# Reading a nanobody interface with ApaG

The nanobody covers a surface of the protein ApaG built from strands, a loop and a short helical stretch. The target's strands present F35, V37 and S91, its loop offers V75, G76 and the acidic E77, and E25 and Q26 sit in the helix, near L23.

Target sequence: MKEFFQHAATTDGVTVRVAVNYLPEQSHPDAGKWFWVYHIRIENASHEPLRLRTRHWRITDGRGVVSHVDGEGVVGEQPLLAPGQSHDYVSGCPLTTPFGSMEGFYTFERADGEPAEVRIPFFPLAAPETAEGRSPR

Starting nanobody: QVQLQESGGGLVQAGGSLRLSCTTSGFTGSYFPKSWFRQAPGEEREFVGRIDLIPGSIRYADSVKGRFTISRDNAKNTFYLQMNSLKTEDTAVYYCAAFDIATNKLYWGQGTQVTVSS

The two are predicted to dock like this:
């Protein structure tokens, strides 16, 4: 059976799973534009409720240039995950190179208001060989 | 200039129906998740539903599943929230939102009031 999520990381009973795919219909390699869609599932297997508050991404392109994305929530939501609950969302990442990577973390809020940092696994962004165009500078 | 504008709010009896519209403009590209949220007085903003980017699925909050339906009309740059079997606890300001994945930025409308009377 093929696993839908190829990447995962667990922090203190919270697992973040990632499935990433190159999206050709939103990519224009001849114009130096490549696009990936990623599906994330966050599973709370701890014994406490956690509310997702912020996301923090480190995005590295094929030239080694690092960009950071920091913001509230995920696609406009700050979900409360009771013990045993999960949350899914889909988003995307544009690059000007046919390769790169993403990694980062979420900050959750515990019931007592204290923060809990949950790691997002590293995952590569790779276009298929037939979609490798010219990377603009 | 990215803009979202809600319309269609108002007063409705419990058990009734109401359709909200959100007109969008100024977005680059054709793929951005579009969402509805709501906020009752003194409460945090609550997710209602979203049209996901891929595979084009629509996700609803448990509290509205089976009663609310999201649809869109791409020719009019508009998406809708059809609300059926309304309950007094559905009373809130309803916001539409869209996420521009090219800029990683979330945009909000100004909100429209929905009041459900018993």
């Amino acid at each position: 059976m093929k696993e839908f999520f190829q990447h995962a990381a667990t922090t203190d009973g919270v697992t973040v799973r990632v499935a990433v795919n190159y999206l050709p219909e939103q990519s224009h390699p001849d114009a130096g534009k490549w696009f990936w869609v990623y599906h994330i599932r966050i599973e709370n297997a701890s014994h406490e409720p956690l509310r997702l508050r912020t996301r923090h991404w480190r995005i590295t392109d094929g030239r080694g240039v690092v960009s950071h994305v920091d913001g509230e929530g995920v696609v406009g939501e700050q979900p409360l995950l009771a013990p045993g609950q999960s949350h899914d969302y889909v988003s995307g990442c544009p690059l000007t190179t046919p390769f790169g990577s993403m990694e980062g973390f979420y900050t959750f809020e515990r019931a007592d208001g204290e923060p809990a940092e949950v790691r997002i696994p590293f995952f590569p962004l790779a276009a298929p060989e037939t979609a490798e165009g010219r990377s603009p500078r | 200039q990215v803009q979202l504008q809600e319309s269609g709010g108002g007063l409705v009896q419990a058990g009734g129906s109401l359709r909200l519209s959100c007109t969008t403009s100024g977005f680059t590209g054709s793929y951005f998740p579009k969402s509805w949220f709501r906020q009752a007085p003194g409460e945090e903003r609550e997710f209602v539903g979203r049209i996901d980017l891929i595979p084009g699925s629509i996700r609803y909050a448990d509290s509205v599943k089976g009663r609310f339906t999201i649809s869109r009309d791409n020719a009019k740059n508009t998406f809708y929230l059809q609300m059926n079997s309304l309950k007094t606890e559905d009373t809130a300001v309803y916001y539409c939102a869209a996420f521009d994945i090219a800029t990683n930025k979330l945009y909000w409308g100004q909100g429209t009031q929905v009041t459900v009377s018993s």

All structures and outcomes here are computed, with binding judged from modelled interfaces and never measured. Numbering runs sequentially along each chain, without an antibody scheme. Mutations are always in the binder, and each design is built on, and compared with, the best design so far.

## The three binding loops

What does A to L at position 102, in CDR3, do?

Prediction: The design scores about level with the start and is not kept. Alanine only grazes target P94, whereas leucine reaches target Q26 and F35. Binder R50 loses its packing against target V75, which may offset the gain.

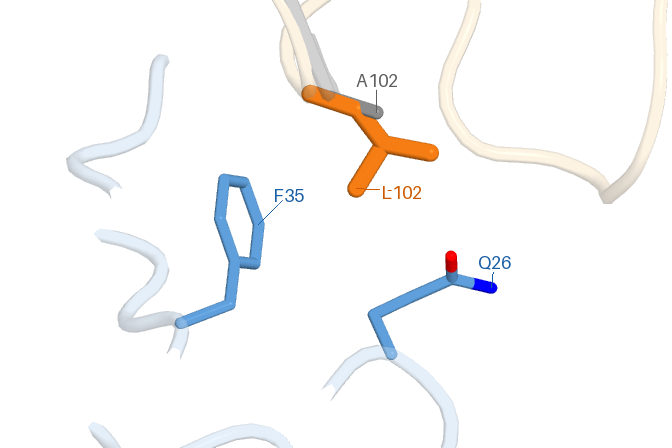
A to L at position 102 near target Q26 and F35, with the old binder laid onto the new pose (old side chain gray, new orange, target blue). The close-ups each come from a single predicted structure, whose polar contacts are dashed; only those that persist from model to model count as bonds in the text.

How does the binder fare with Y to F at position 31, R to F at position 59 and N to R at position 104?

Prediction: It scores below the start. Originally, binder Y31 lies against target L23, E25 and Q26, binder R59 forms a salt bridge with target E77, and binder N104 hydrogen-bonds to target R55. The variant has no reliable pose, but losing a charge pair and placing arginine near arginine are plausible costs.

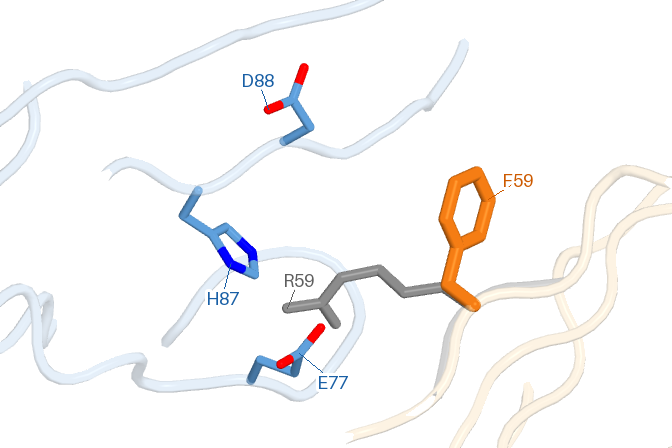
R to F at position 59, overlaid on the earlier pose near target E77, H87 and D88.

What follows from N to L at position 104 with L to F at position 106?

Prediction: This CDR3 pair scores below the start. Leucine cannot reproduce the asparagine side chain's hydrogen bonding, and phenylalanine may crowd target G76, where binder L106 rests. Without a dependable pose, both explanations are tentative.

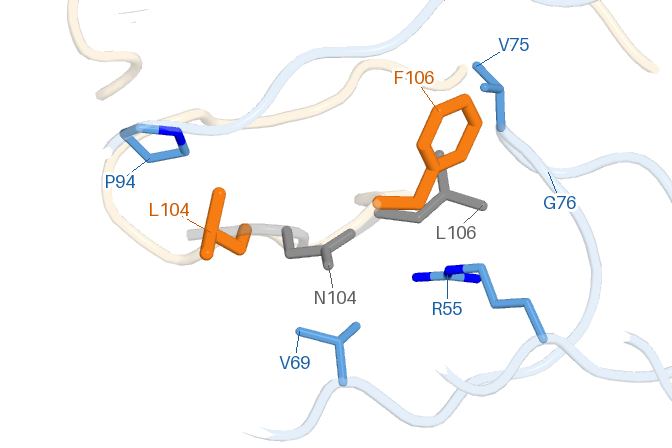
N to L at position 104 and L to F at position 106, overlaid on the earlier pose near target R55, V69 and G76.

What about S to T at position 30, S to D at position 35 and L to G at position 106?

Prediction: The design scores below the start. In CDR1, binder S30 only brushes target Q26, and S35 has no steady partner. Glycine removes the side chain covering target G76, a possible cost, though the new pose is uncertain.

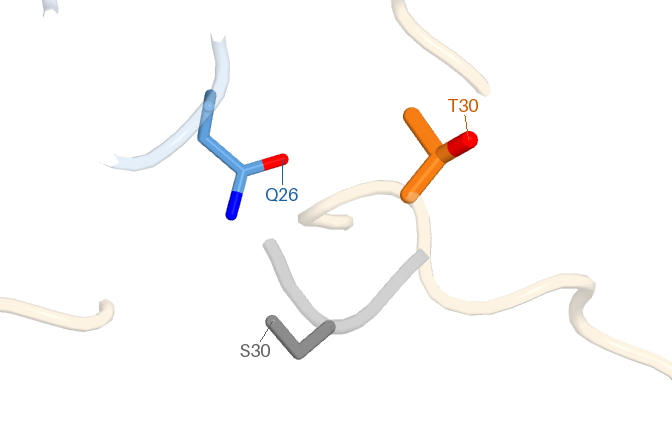
S to T at position 30, overlaid on the earlier pose near target Q26.

How do Y to I at position 31, R to N at position 50 and L to M at position 53 compare?

Prediction: Together they score below the start. Binder R50, in CDR2, pairs with target E77 and leans on target V75, while binder L53 skims target V37. Losing that charge or the ring at position 31 may matter, but no trustworthy pose emerges.

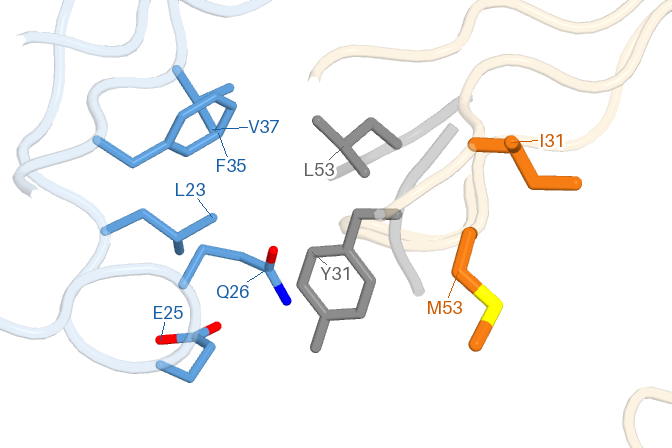
Y to I at position 31 and L to M at position 53, overlaid on the earlier pose near target L23, Q26 and V37.

What does N to D at position 104 do alone?

Prediction: It scores about the same as the start and is set aside. The hydrogen bond to target R55 becomes a salt bridge, and contact with target V69 persists. Binder R50 gains a hydrogen bond to the target V75 backbone, but binder E44 loses its salt bridge to target R53, so the changes may cancel.

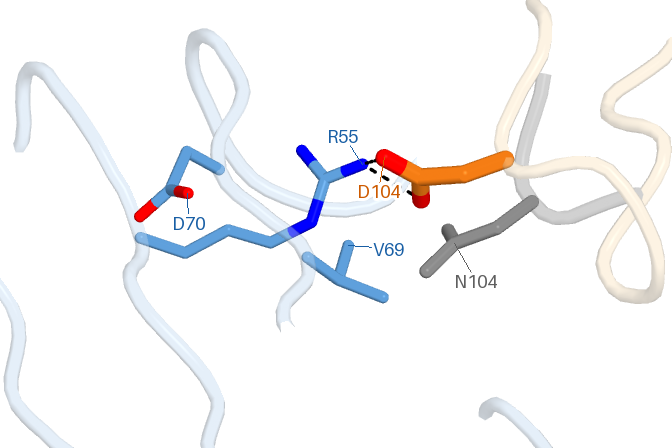
N to D at position 104 near target R55, V69 and D70.

## CDR1, CDR2 and their neighbors

What comes of S to F at position 35 with L to N at position 53?

Prediction: The pair scores below the start. Neither original residue makes much target contact, and the variant cannot be placed reliably, so contacts do not explain this result.

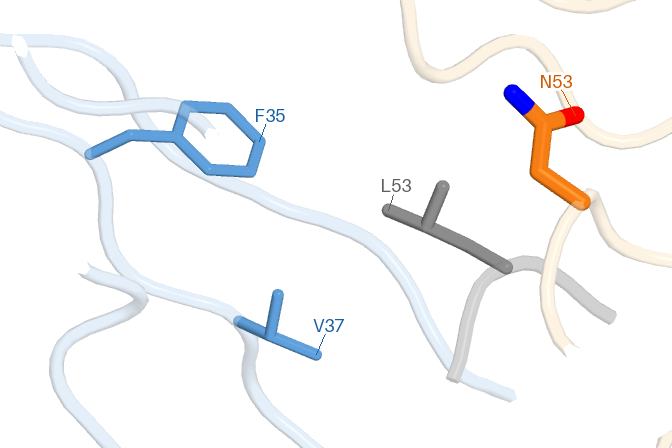
L to N at position 53, overlaid on the earlier pose near target F35 and V37.

How does P to S at position 33, in CDR1, fare?

Prediction: It scores far above the start and becomes the best design so far. Proline has no steady contact, and serine only grazes target V75. Elsewhere, binder R50 gains a hydrogen bond to the target V75 backbone, binder A102 meets target F35, and binder N104 hydrogen-bonds to target S91. Removing proline's backbone constraint may let the neighboring loops settle.

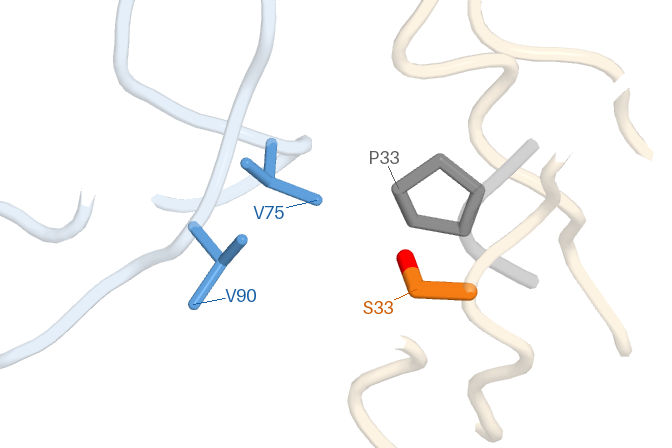
P to S at position 33 near target V75 and V90.

With S33 carried forward, what does R to Y at position 59 do?

Prediction: The design scores far below the best so far. Tyrosine trades the salt bridge with target E77 for packing against target D88. Binder R50 also leaves target V75 for target D88 and Y89, suggesting that the charge at 59 helps hold CDR2 in place.

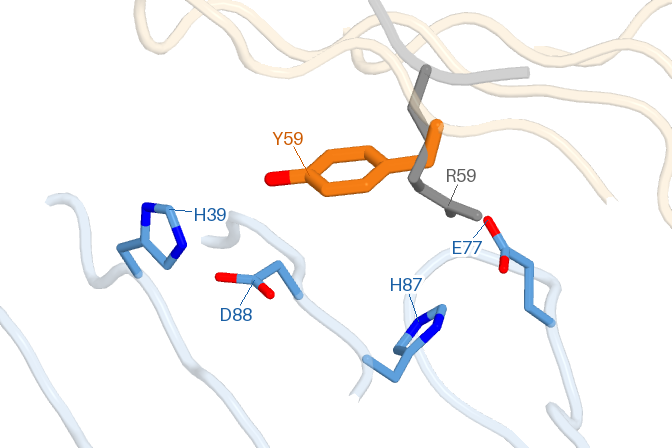
R to Y at position 59 near target E77, H87 and D88.

What is the effect of Y to V at position 31?

Prediction: It scores below the best design so far. Valine keeps contact with target Q26 but loses target L23 and E25, probably because it lacks the ring's reach.

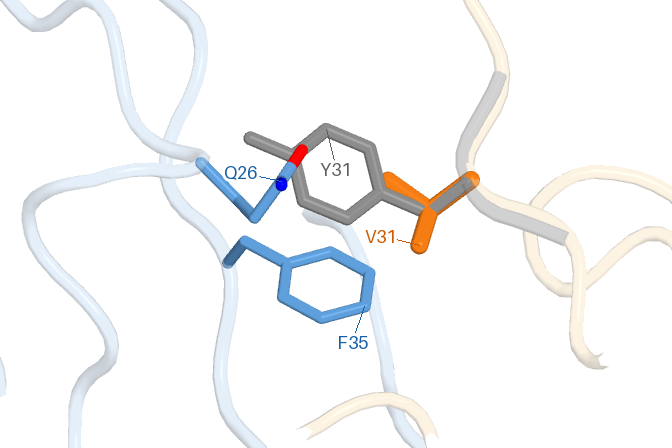
Y to V at position 31 near target Q26 and F35, with the old binder laid onto the new pose.

What happens with S to T at position 30 and L to G at position 106?

Prediction: This pair scores far below the best design so far. Threonine gains a hydrogen bond to target Q26, while glycine gives up light contact with target V75 and G76. Binder Y31 loses target L23, and binder F99 exchanges target S91 for G76. Glycine may loosen CDR3, but neither mutation is tested alone.

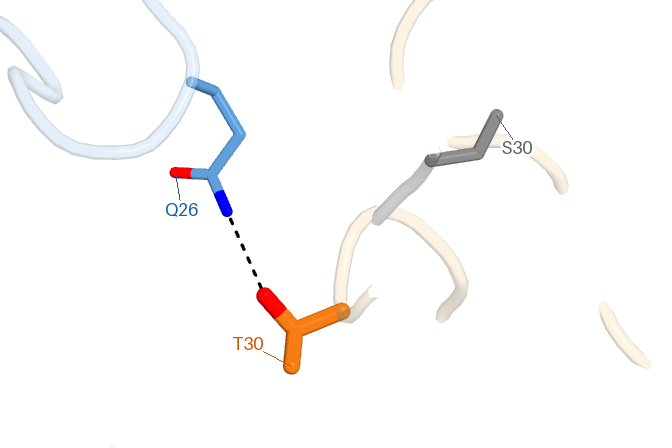
S to T at position 30 near target Q26, with the old binder laid onto the new pose.

Where does R to W at position 50 leave the design?

Prediction: It scores far below the best so far. Arginine supplies a salt bridge to target E77, plus packing and a backbone hydrogen bond at target V75. Bulky, neutral tryptophan probably cannot replace that combination, and no convincing pose is found.

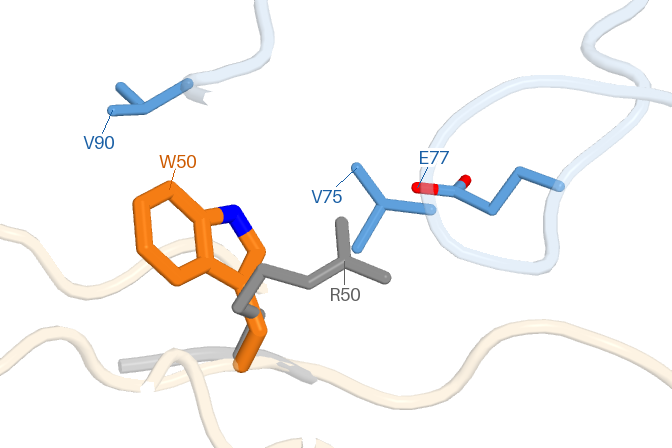
R to W at position 50, overlaid on the earlier pose near target V75, E77 and V90.

## CDR3 and the surface around target F35 and S91

How does A to L at position 102 fare alongside L to M at position 106?

Prediction: The design scores above the best so far, and both mutations are kept. Leucine adds target Q26 to alanine's contact with target F35, methionine turns a glancing touch on target V75 into packing, and binder I101 gains target V37. L102 alone makes little difference in the starting binder, so the gain may depend on M106 or on S33 being present.

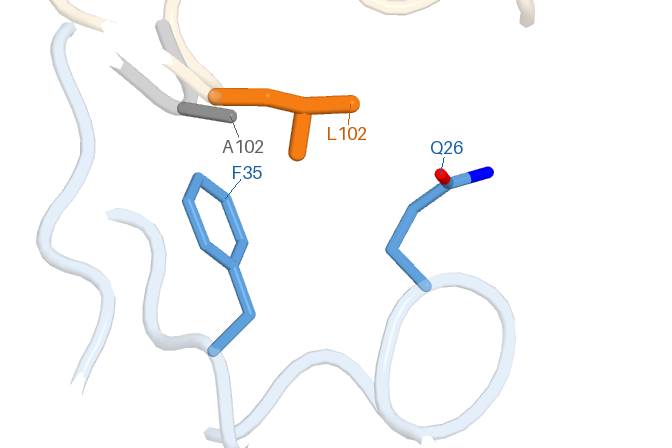
A to L at position 102 near target Q26 and F35.

What results from R to D at position 59, F to W at position 99 and I to V at position 101?

Prediction: The trio scores far below the best design so far. Aspartate loses the salt bridge to target E77 and may repel it. Tryptophan keeps target V75, reaches R55 and hydrogen-bonds to S91, while valine keeps target F35 but swaps V37 and S91 for G92. The whole pose shifts, and no single mutation can be blamed.

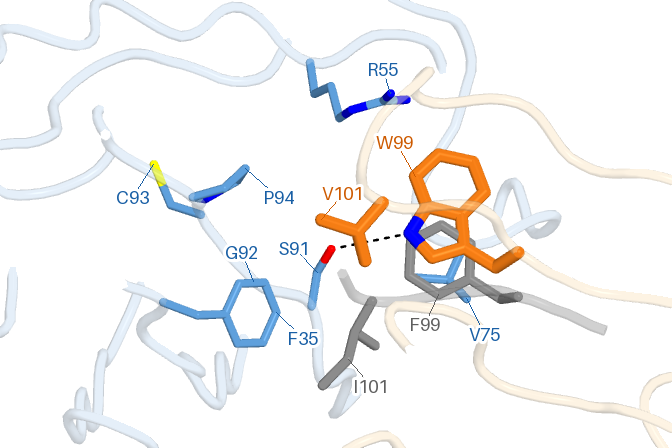
F to W at position 99 and I to V at position 101 near target F35, R55, V75 and S91.

What do Y to H at position 31 and L to N at position 102 do together?

Prediction: They score below the best design so far. Histidine retains target Q26 but loses target L23 and E25, including a hydrogen bond to E25. Asparagine still meets target F35 and hydrogen-bonds to Q26, while binder I101 loses target V37. The new polar contact apparently does not repay these losses.

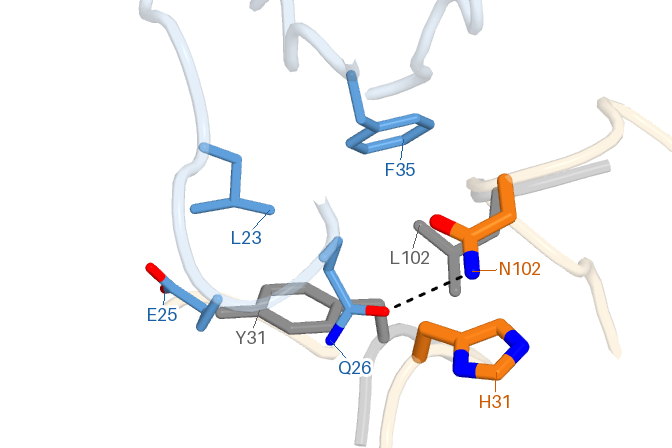
Y to H at position 31 and L to N at position 102 near target L23, E25, Q26 and F35.

How do I to M at position 54, S to K at position 57 and F to Y at position 99 compare?

Prediction: The design scores above the best so far, and all three are kept. Tyrosine preserves the ring's packing against target V75 and S91 and adds a hydrogen bond to S91. In CDR2, methionine loses isoleucine's faint touch on target V90, and position 57 has no steady contact before or after. The hydroxyl is a plausible cause, though it is not isolated.

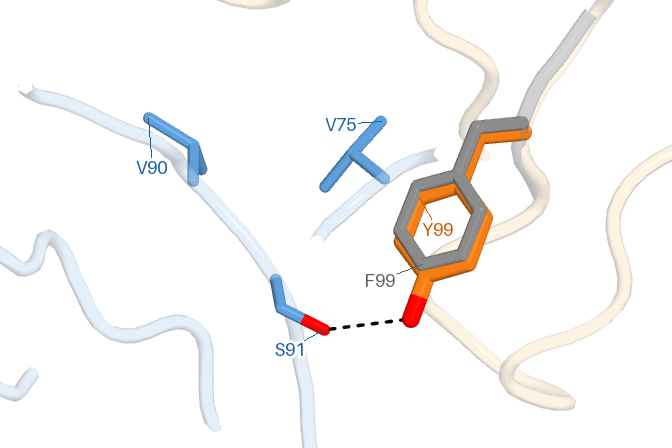
F to Y at position 99 near target V75, V90 and S91.

## The whole interface

The best design overall carries S33, M54, K57, Y99, L102 and M106. It scores far above the start, with a confidently predicted interface.

Final nanobody: QVQLQESGGGLVQAGGSLRLSCTTSGFTGSYFSKSWFRQAPGEEREFVGRIDLMPGKIRYADSVKGRFTISRDNAKNTFYLQMNSLKTEDTAVYYCAAYDILTNKMYWGQGTQVTVSS

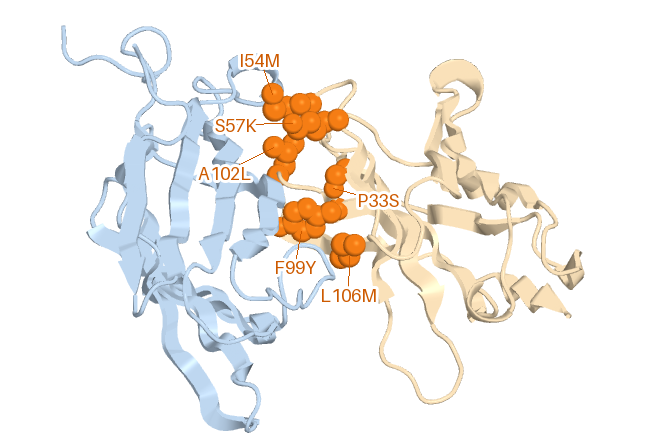
The final complex, with the target pale blue, the binder pale orange and side chains that differ from the start as orange spheres.

The predictions favor arginines at binder positions 50 and 59, both paired with target E77. In the framework, binder F37 and F47 rest against the same loop, and binder E44 pairs with target R53. In CDR1, the models prefer serine to proline at 33, and a tyrosine at 31 that reaches target L23.

In CDR3, the favored design places nonpolar side chains at 101, 102 and 106, against target V37, F35 and V75 respectively. Binder Y99 and N104 supply hydrogen bonds to target S91. The predictions argue against replacing either arginine with an aromatic residue or shrinking Y31 and, less certainly, against glycine at 106.